The starting design is an 85-residue minibinder that lies with two helices against eukaryotic ribosomal protein L19, a component of the large ribosomal subunit.

Target sequence: MVSLKLQKRLAASVLKCGRGKVWLDPNEINEISMANSRQNVRKLVKDGFIIRKPTKIHSRSRARRMKEAKRKGRHSGYGKKKGTREARLPTKILWMRRMRVLRRLLCKYRESKKIDKHMYHDMYMKVKGNVFKN

Starting binder sequence: MKKEAEKLLKKFIKAFLKLIKEGGEIDDEEIIEKYTDLLIELLELIVDFYEKIKSGKATKEDYEKFKKEGEKIVDEMKELFKKAQ

Folding the sequences together gives this model.
């Protein structure tokens, strides 16, 4: 099976969109796999082998759930202005995501035997503890 | 040299873990990104020095480089933490 990881990354850069918006024609995998530069990828985009998918009009279920959350806070002053509302909650989520990256790195180092299992255990348990706020 | 290098390595591992604990209180998205990037950089430095000690390839120059670079990263992270206060 031919890997198109490079081509998808280059296409996302060329199209200035996320990799999730990049469509690669499955019937032309061999042609796409031969592109190894941004110019080659631009040609594939021009030819229609690589397409930027349009942003989908979202379903209303997510918007409805957000509306219900705002409704419960009726007397909180509506509008998402001010840096005070929920700012700390998103930063906690960002921190947890970064710690997940750190844990993956520790797992990778253990698997490559750059660190032994005792060093891994000490570091992993401390990183895990900081992810759990309870 | 090996005992001294292992002692220094353990010192930085303790600092690394303390910086992780303190970083969980940061409430600024941009500072979190910079702080965690430095955490990863410090981890890489620790792992690289650990490998050199275990392989017997650690030199006096490696020790001094690790110490200097590690202290620089820790100081930068402490400054970022102060900005977040």

On the binder's first helix, F16 and I20 rest on target L102, I20 also reaches N130, and L17 lies against K126. The second helix covers a longer stretch: binder E29, I32, Y35 and T36 sit around target L94 and W95, binder D37 forms a salt bridge with R98, and binder I40, L43, V47 and Y50 follow the target surface from L105 to M119.

All structures and effects described here come from computation, not from experiment. Each mutant is made from the running best and compared with it, and mutated positions are always the binder's.

## Mutant 1: positions 33 and 40

E to R at position 33 and I to L at position 40 are predicted to leave binding about the same. The arginine gains contact with target L94 but brings a positive charge near R98, while the leucine shifts from target L105 to V101 and L102. Gains and costs may cancel, and the starting design remains the running best.

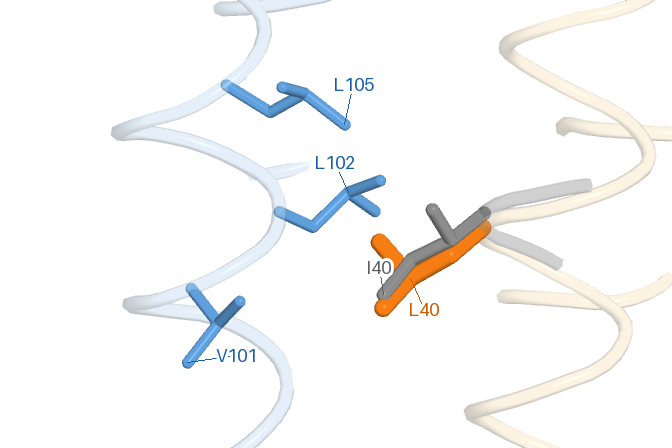
I to L at position 40 beside target V101, L102 and L105, with the old side chain gray, the new one orange and the target's residues blue. Dashes in these pictures mark polar contacts in a single prediction; the description keeps to bonds found in a majority of the models.

## Mutant 2: positions 44 and 51

Changing E to K at position 44 and E to Y at position 51 makes little difference to predicted binding. Residue 44 only grazes target Y109 with either charge. The tyrosine lies against target K114, which the glutamate hardly reached, but neither mutation is kept.

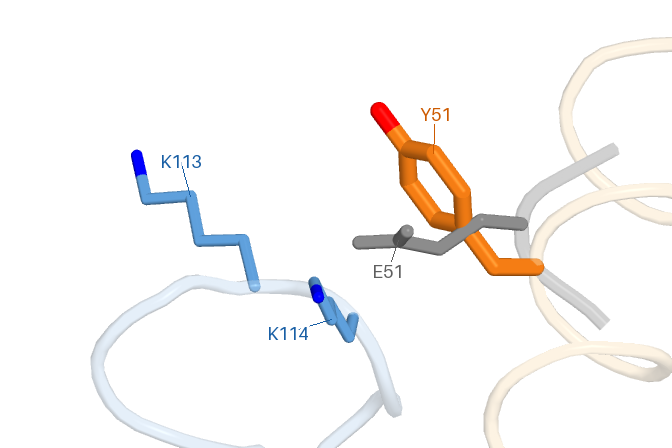
E to Y at position 51, with target K113 and K114.

## Mutant 3: positions 28 and 50

With D to N at position 28 and Y to H at position 50, predicted binding is essentially unchanged. Loop residue 28 stays at the fringe of target T91. The histidine keeps contact with target I115 and M119 and replaces the hydrogen bond to D116 with one to the K114 backbone, plausibly an even trade.

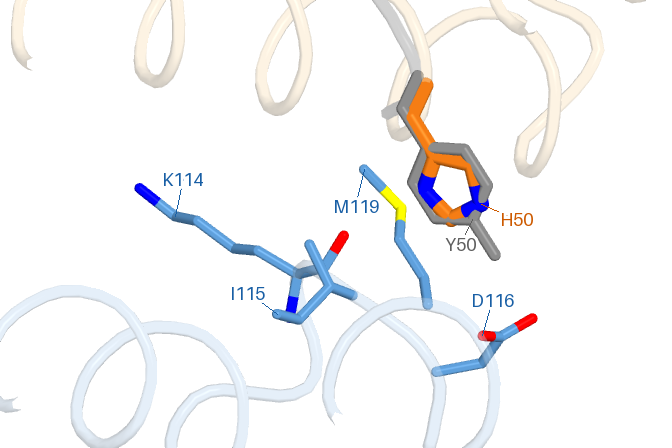
Y to H at position 50, with target K114, I115, D116 and M119.

## Mutant 4: positions 24 and 51

G to M at position 24, paired with E to P at position 51, has no clear predicted effect on binding. The methionine reaches target W95, N130 and V131, where glycine offered almost nothing, and the proline stays marginal to K114. Binder E44 gains a hydrogen bond to target Y109, while binder I20 loses L102. Proline generally strains a helix and could be masking a gain.

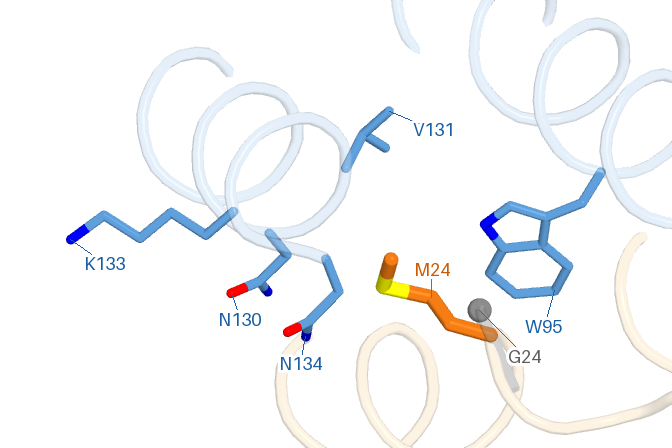
G to M at position 24, with target W95, N130, V131, K133 and N134.

## Mutant 5: positions 33 and 44

Predicted binding holds roughly steady after E to L at position 33 and E to I at position 44. The leucine settles against target L94 and R98, while the isoleucine remains peripheral. Target L102 changes partners, from binder F16 and I20 to L39 and I40, so packing seems redistributed more than increased.

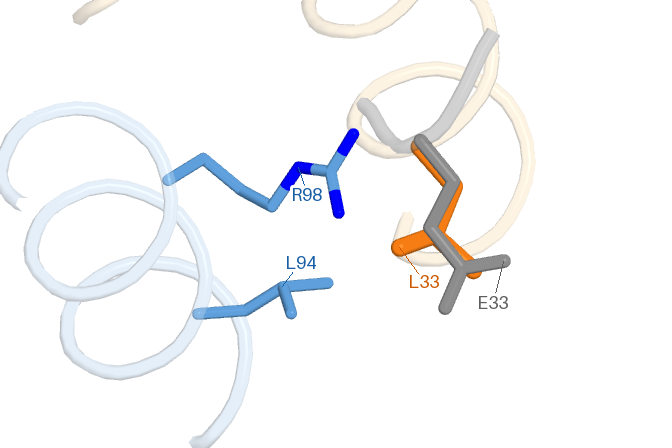
E to L at position 33, with target L94 and R98.

## Mutant 6: positions 26 and 28

I to L at position 26 and D to Y at position 28 are predicted to have little effect on binding. Both loop residues start with only a faint touch on target T91; the leucine loses it and the tyrosine adds nothing. Binder D27 also gives up its hydrogen bond to T91, at no evident cost.

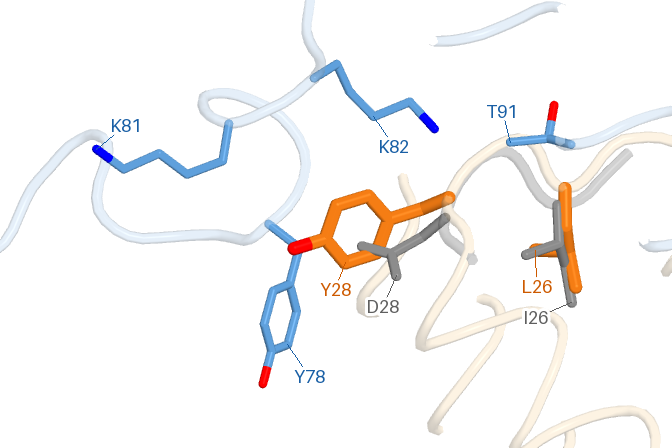
I to L at position 26 and D to Y at position 28, with target Y78, K81, K82 and T91.

## Mutant 7: positions 17 and 37

L to F at position 17 together with D to I at position 37 is predicted to impair binding. The mutant cannot be placed reliably on the target, so its contacts are unknown. The leucine lay against target K126, and the aspartate paired with R98. Isoleucine cannot make that salt bridge, a plausible cause, though the phenylalanine may also contribute.

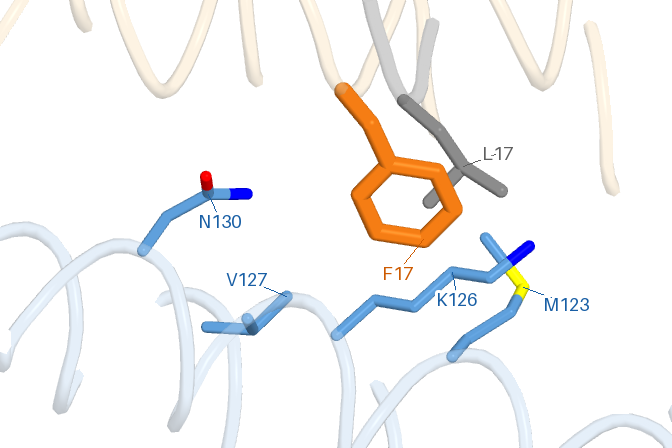
L to F at position 17, with target M123, K126, V127 and N130.

## Mutant 8: positions 20 and 50

I to V at position 20 and Y to H at position 50 leave predicted binding much as it was. The shorter valine exchanges target L102 for V127, stays against N130 and hydrogen-bonds to it through the binder backbone. The histidine again bonds to the target's K114 backbone and touches M119. Both sites appear to tolerate a modest trim.

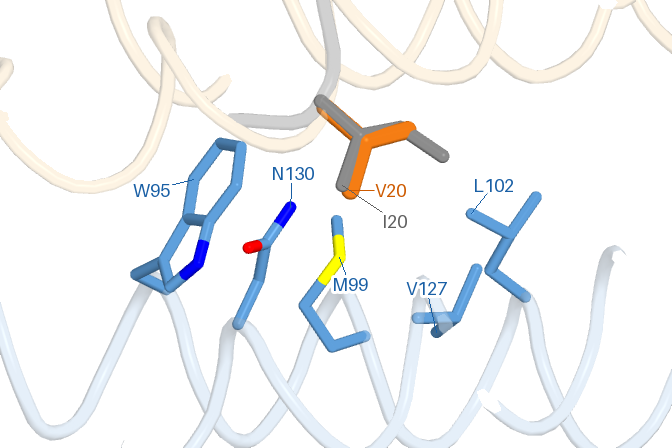
I to V at position 20, with target W95, M99, L102, V127 and N130.

## Mutant 9: positions 20 and 40

The combination of I to D at position 20 and I to Y at position 40 is predicted to impair binding, and no dependable pose emerges. The isoleucines covered target L102, N130 and L105. Aspartate would put a charge into largely nonpolar surroundings, and tyrosine may be too bulky for its site; either could be responsible.

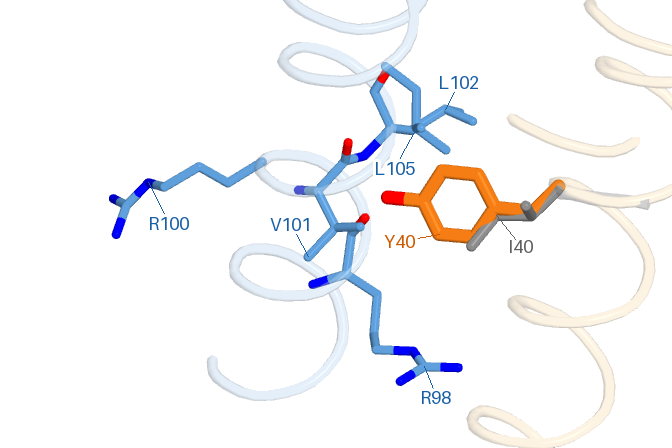
I to Y at position 40, laid onto the earlier design's pose, with target R98, R100, V101, L102 and L105.

## Mutant 10: positions 17 and 29

L to Y at position 17 and E to L at position 29 are predicted to improve binding, and this mutant becomes the running best. The tyrosine keeps target K126, adds M123 and hydrogen-bonds to D122, which neither leucine nor phenylalanine can do with its side chain. The new leucine spreads over target P90, T91 and L94, where glutamate met only L94, and probably suits this mostly nonpolar patch. Binder E33 also gains a salt bridge with target R98, so the credit cannot be assigned to one contact.

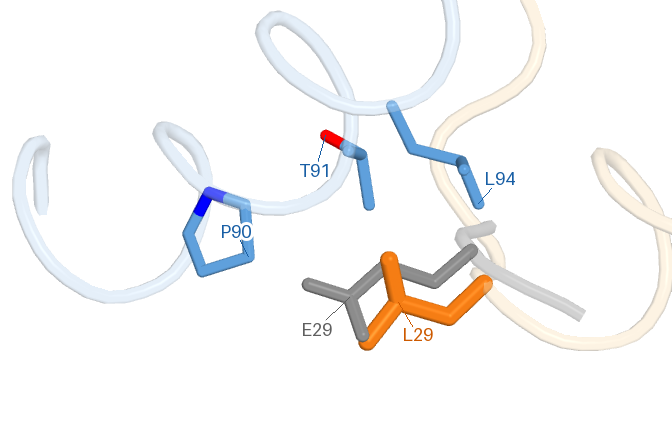
E to L at position 29, with target P90, T91 and L94.

## Mutant 11: positions 23 and 25

G to P at position 23 and E to R at position 25 are predicted to impair binding severely, leaving no trustworthy pose. The original residues only skim target W95 and N134, so lost contacts explain little. Proline may distort the end of the first helix, and arginine adds positive charge near an already basic target.

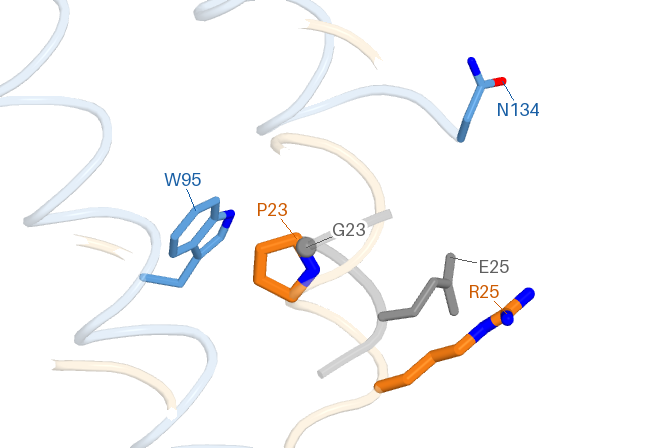
G to P at position 23 and E to R at position 25, with target W95 and N134.

## Mutant 12: positions 13 and 20

With I to R at position 13 and I to L at position 20, binding is predicted to improve greatly. In the running best, both isoleucines are only loosely in touch with the target. The arginine lies along target M119 and forms a salt bridge with D122, while the leucine nestles among W95, M99, K126, V127 and N130. Charge pairing and a better-shaped nonpolar side chain probably outweigh the loss of binder Y35 and L39 from target W95. Both mutations are carried forward.

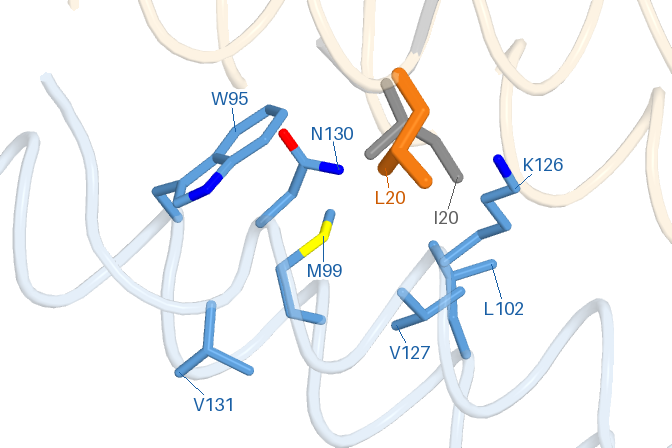
I to L at position 20, with target W95, M99, L102, K126, V127, N130 and V131.

## Mutant 13: positions 21 and 50

K to N at position 21 and Y to V at position 50 are predicted to impair binding. The asparagine gains a hydrogen bond to target N130, which the lysine scarcely reached. The valine keeps only target M119, giving up K114, I115 and the bond to D116, and binder I26 loses its backbone bond to K133. Together these losses may outweigh the gains.

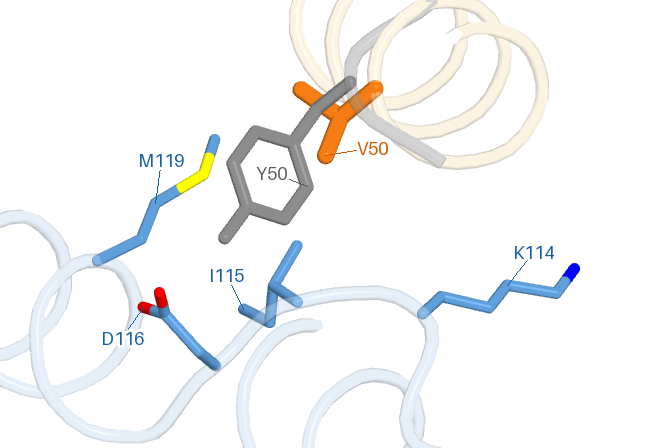
Y to V at position 50, with target K114, I115, D116 and M119.

## Mutant 14: positions 25 and 50

E to N at position 25 with Y to D at position 50 is predicted to impair binding too. Residue 25 remains marginal to target N134. The aspartate retains only target M119 and may be unwelcome near the acidic D116. New salt bridges from binder D48 and K54 to target K114 and D116, respectively, do not compensate.

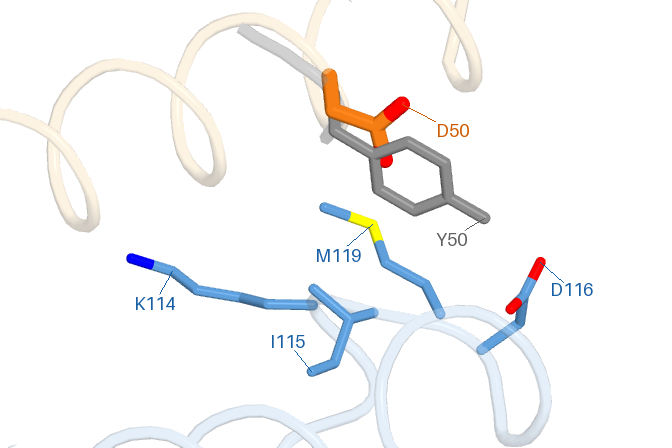
Y to D at position 50, with target K114, I115, D116 and M119.

## Mutant 15: positions 20 and 47

Introducing L to Y at position 20 and V to F at position 47 is predicted to impair binding sharply, and the model finds no convincing placement. The leucine fitted among target W95, M99 and V127, and the valine among Y109, K114 and I115. An aromatic ring may overfill either site.

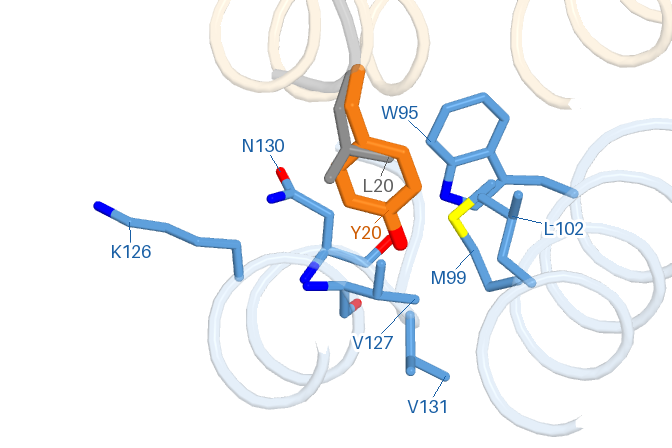
L to Y at position 20, laid onto the earlier design's pose, with target W95, M99, L102, K126, V127, N130 and V131.

## Mutant 16: positions 24 and 50

G to R at position 24 and Y to A at position 50 are predicted to improve binding, giving a new running best. Where glycine had almost no contact, arginine lies on target W95 and hydrogen-bonds to N130, N134 and the F132 backbone, while its own backbone bonds to K133 and N134. Binder E25 now engages target N134, and binder D48 pairs with K114.

The alanine keeps only target M119, as valine and aspartate did, so the tyrosine's other contacts are not indispensable. The arginine's polar network is the likelier source of the gain, although alanine's preference for helices may help.

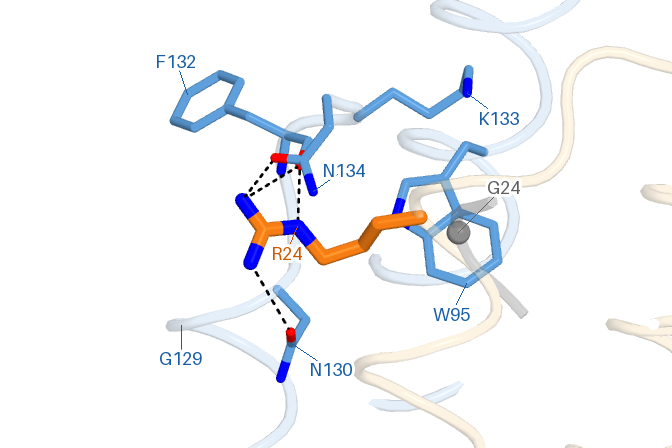
G to R at position 24, with target W95, G129, N130, F132, K133 and N134.

## Mutant 17: positions 21 and 54

K to P at position 21 and K to Q at position 54 are predicted to impair binding heavily, with no reliable pose. Binder K21 hardly meets target N130, but proline there could break the helix carrying L20 and R24. The hydrogen bond from binder K54 to the target's K113 backbone may also be lost.

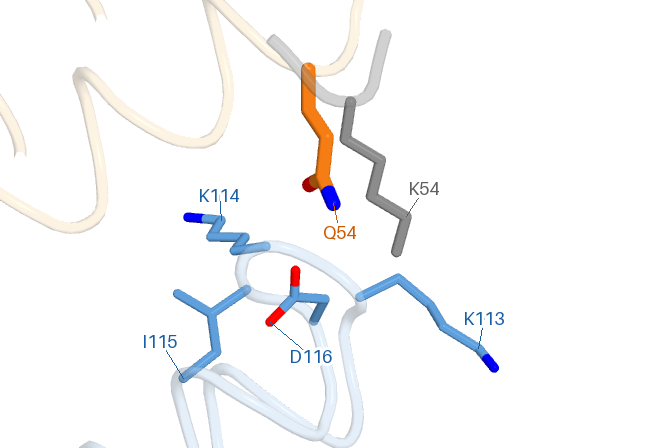
K to Q at position 54, with target K113, K114, I115 and D116.

## Mutant 18: positions 33 and 43

After E to L at position 33 and L to R at position 43, binding is predicted to be greatly impaired and the placement is uncertain. Binder L43 sat among target L102, L105, L106, Y109 and M123, where burying a charge is probably costly. Leucine at 33 was tolerated in mutant 5, but here it removes a salt bridge with target R98 that the starting design lacked.

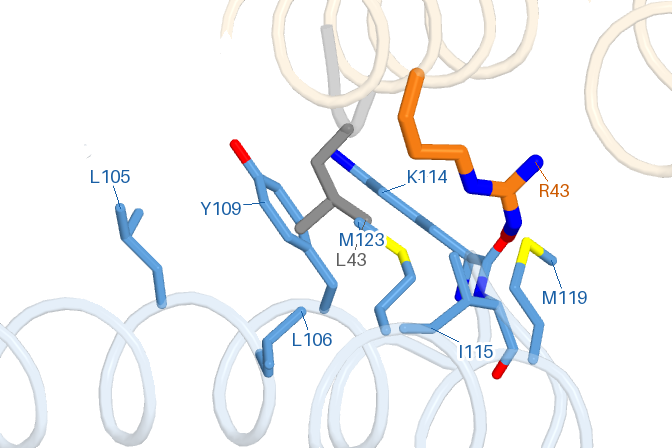
L to R at position 43, with target L105, L106, Y109, K114, I115, M119 and M123.

## Mutant 19: positions 23 and 44

G to Q at position 23 and E to D at position 44 are predicted to impair binding drastically, without a credible pose. The original residues merely brush target W95 and Y109, so contacts do not explain it. Both replacements of binder G23 accompany large losses, hinting that the helix end needs glycine's small size or flexibility, though neither is tested alone.

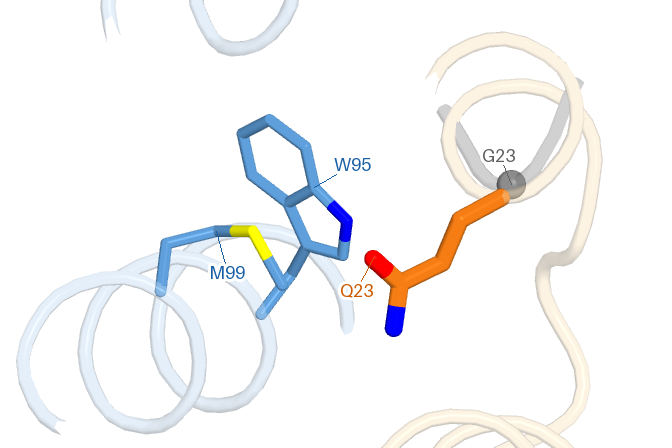
G to Q at position 23, with target W95 and M99.

## The final design

Mutant 16 is the overall best, with a confidently modelled interface and predicted binding much improved over the start. It carries the binder substitutions R13, Y17, L20, R24, L29 and A50.

Final binder sequence: MKKEAEKLLKKFRKAFYKLLKEGREIDDLEIIEKYTDLLIELLELIVDFAEKIKSGKATKEDYEKFKKEGEKIVDEMKELFKKAQ

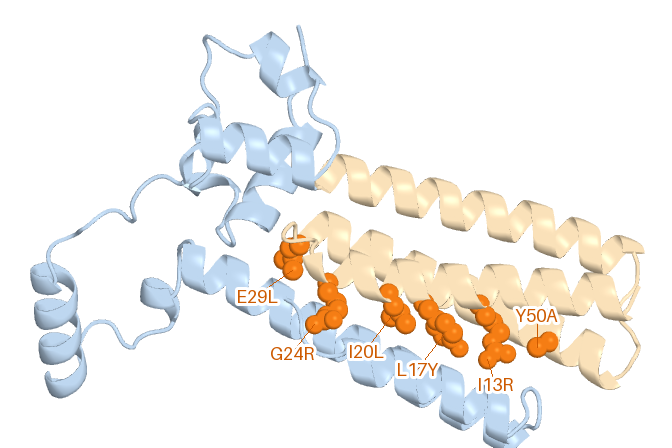
The whole final complex, with the target pale blue, the binder pale orange and side chains that differ from the start as orange spheres.

## What the target wants

The predictions favor a nonpolar core of moderately sized aliphatic side chains: binder L20 against target M99 and V127, L29 on P90, T91 and L94, I40 on V101 and L102, L43 between L102 and M123, and V47 by Y109 and I115. Binder F16 also covers target L102 and M123.

Around that core, they favor matched polar partners. Binder R13 and Y17 engage target D122, binder R24 bonds to the stretch from N130 to N134, and acidic residues at binder positions 33, 37 and 48 meet target R98 and K114. Positions 28 and 51 appear permissive, and position 50 can be as small as alanine.

The predictions argue against charges at binder positions 20 and 43, aromatic rings at 20, 40 and 47, proline at 21, replacing G23 and removing the acid at 37. Because every mutant pairs two mutations, each of these preferences remains an inference.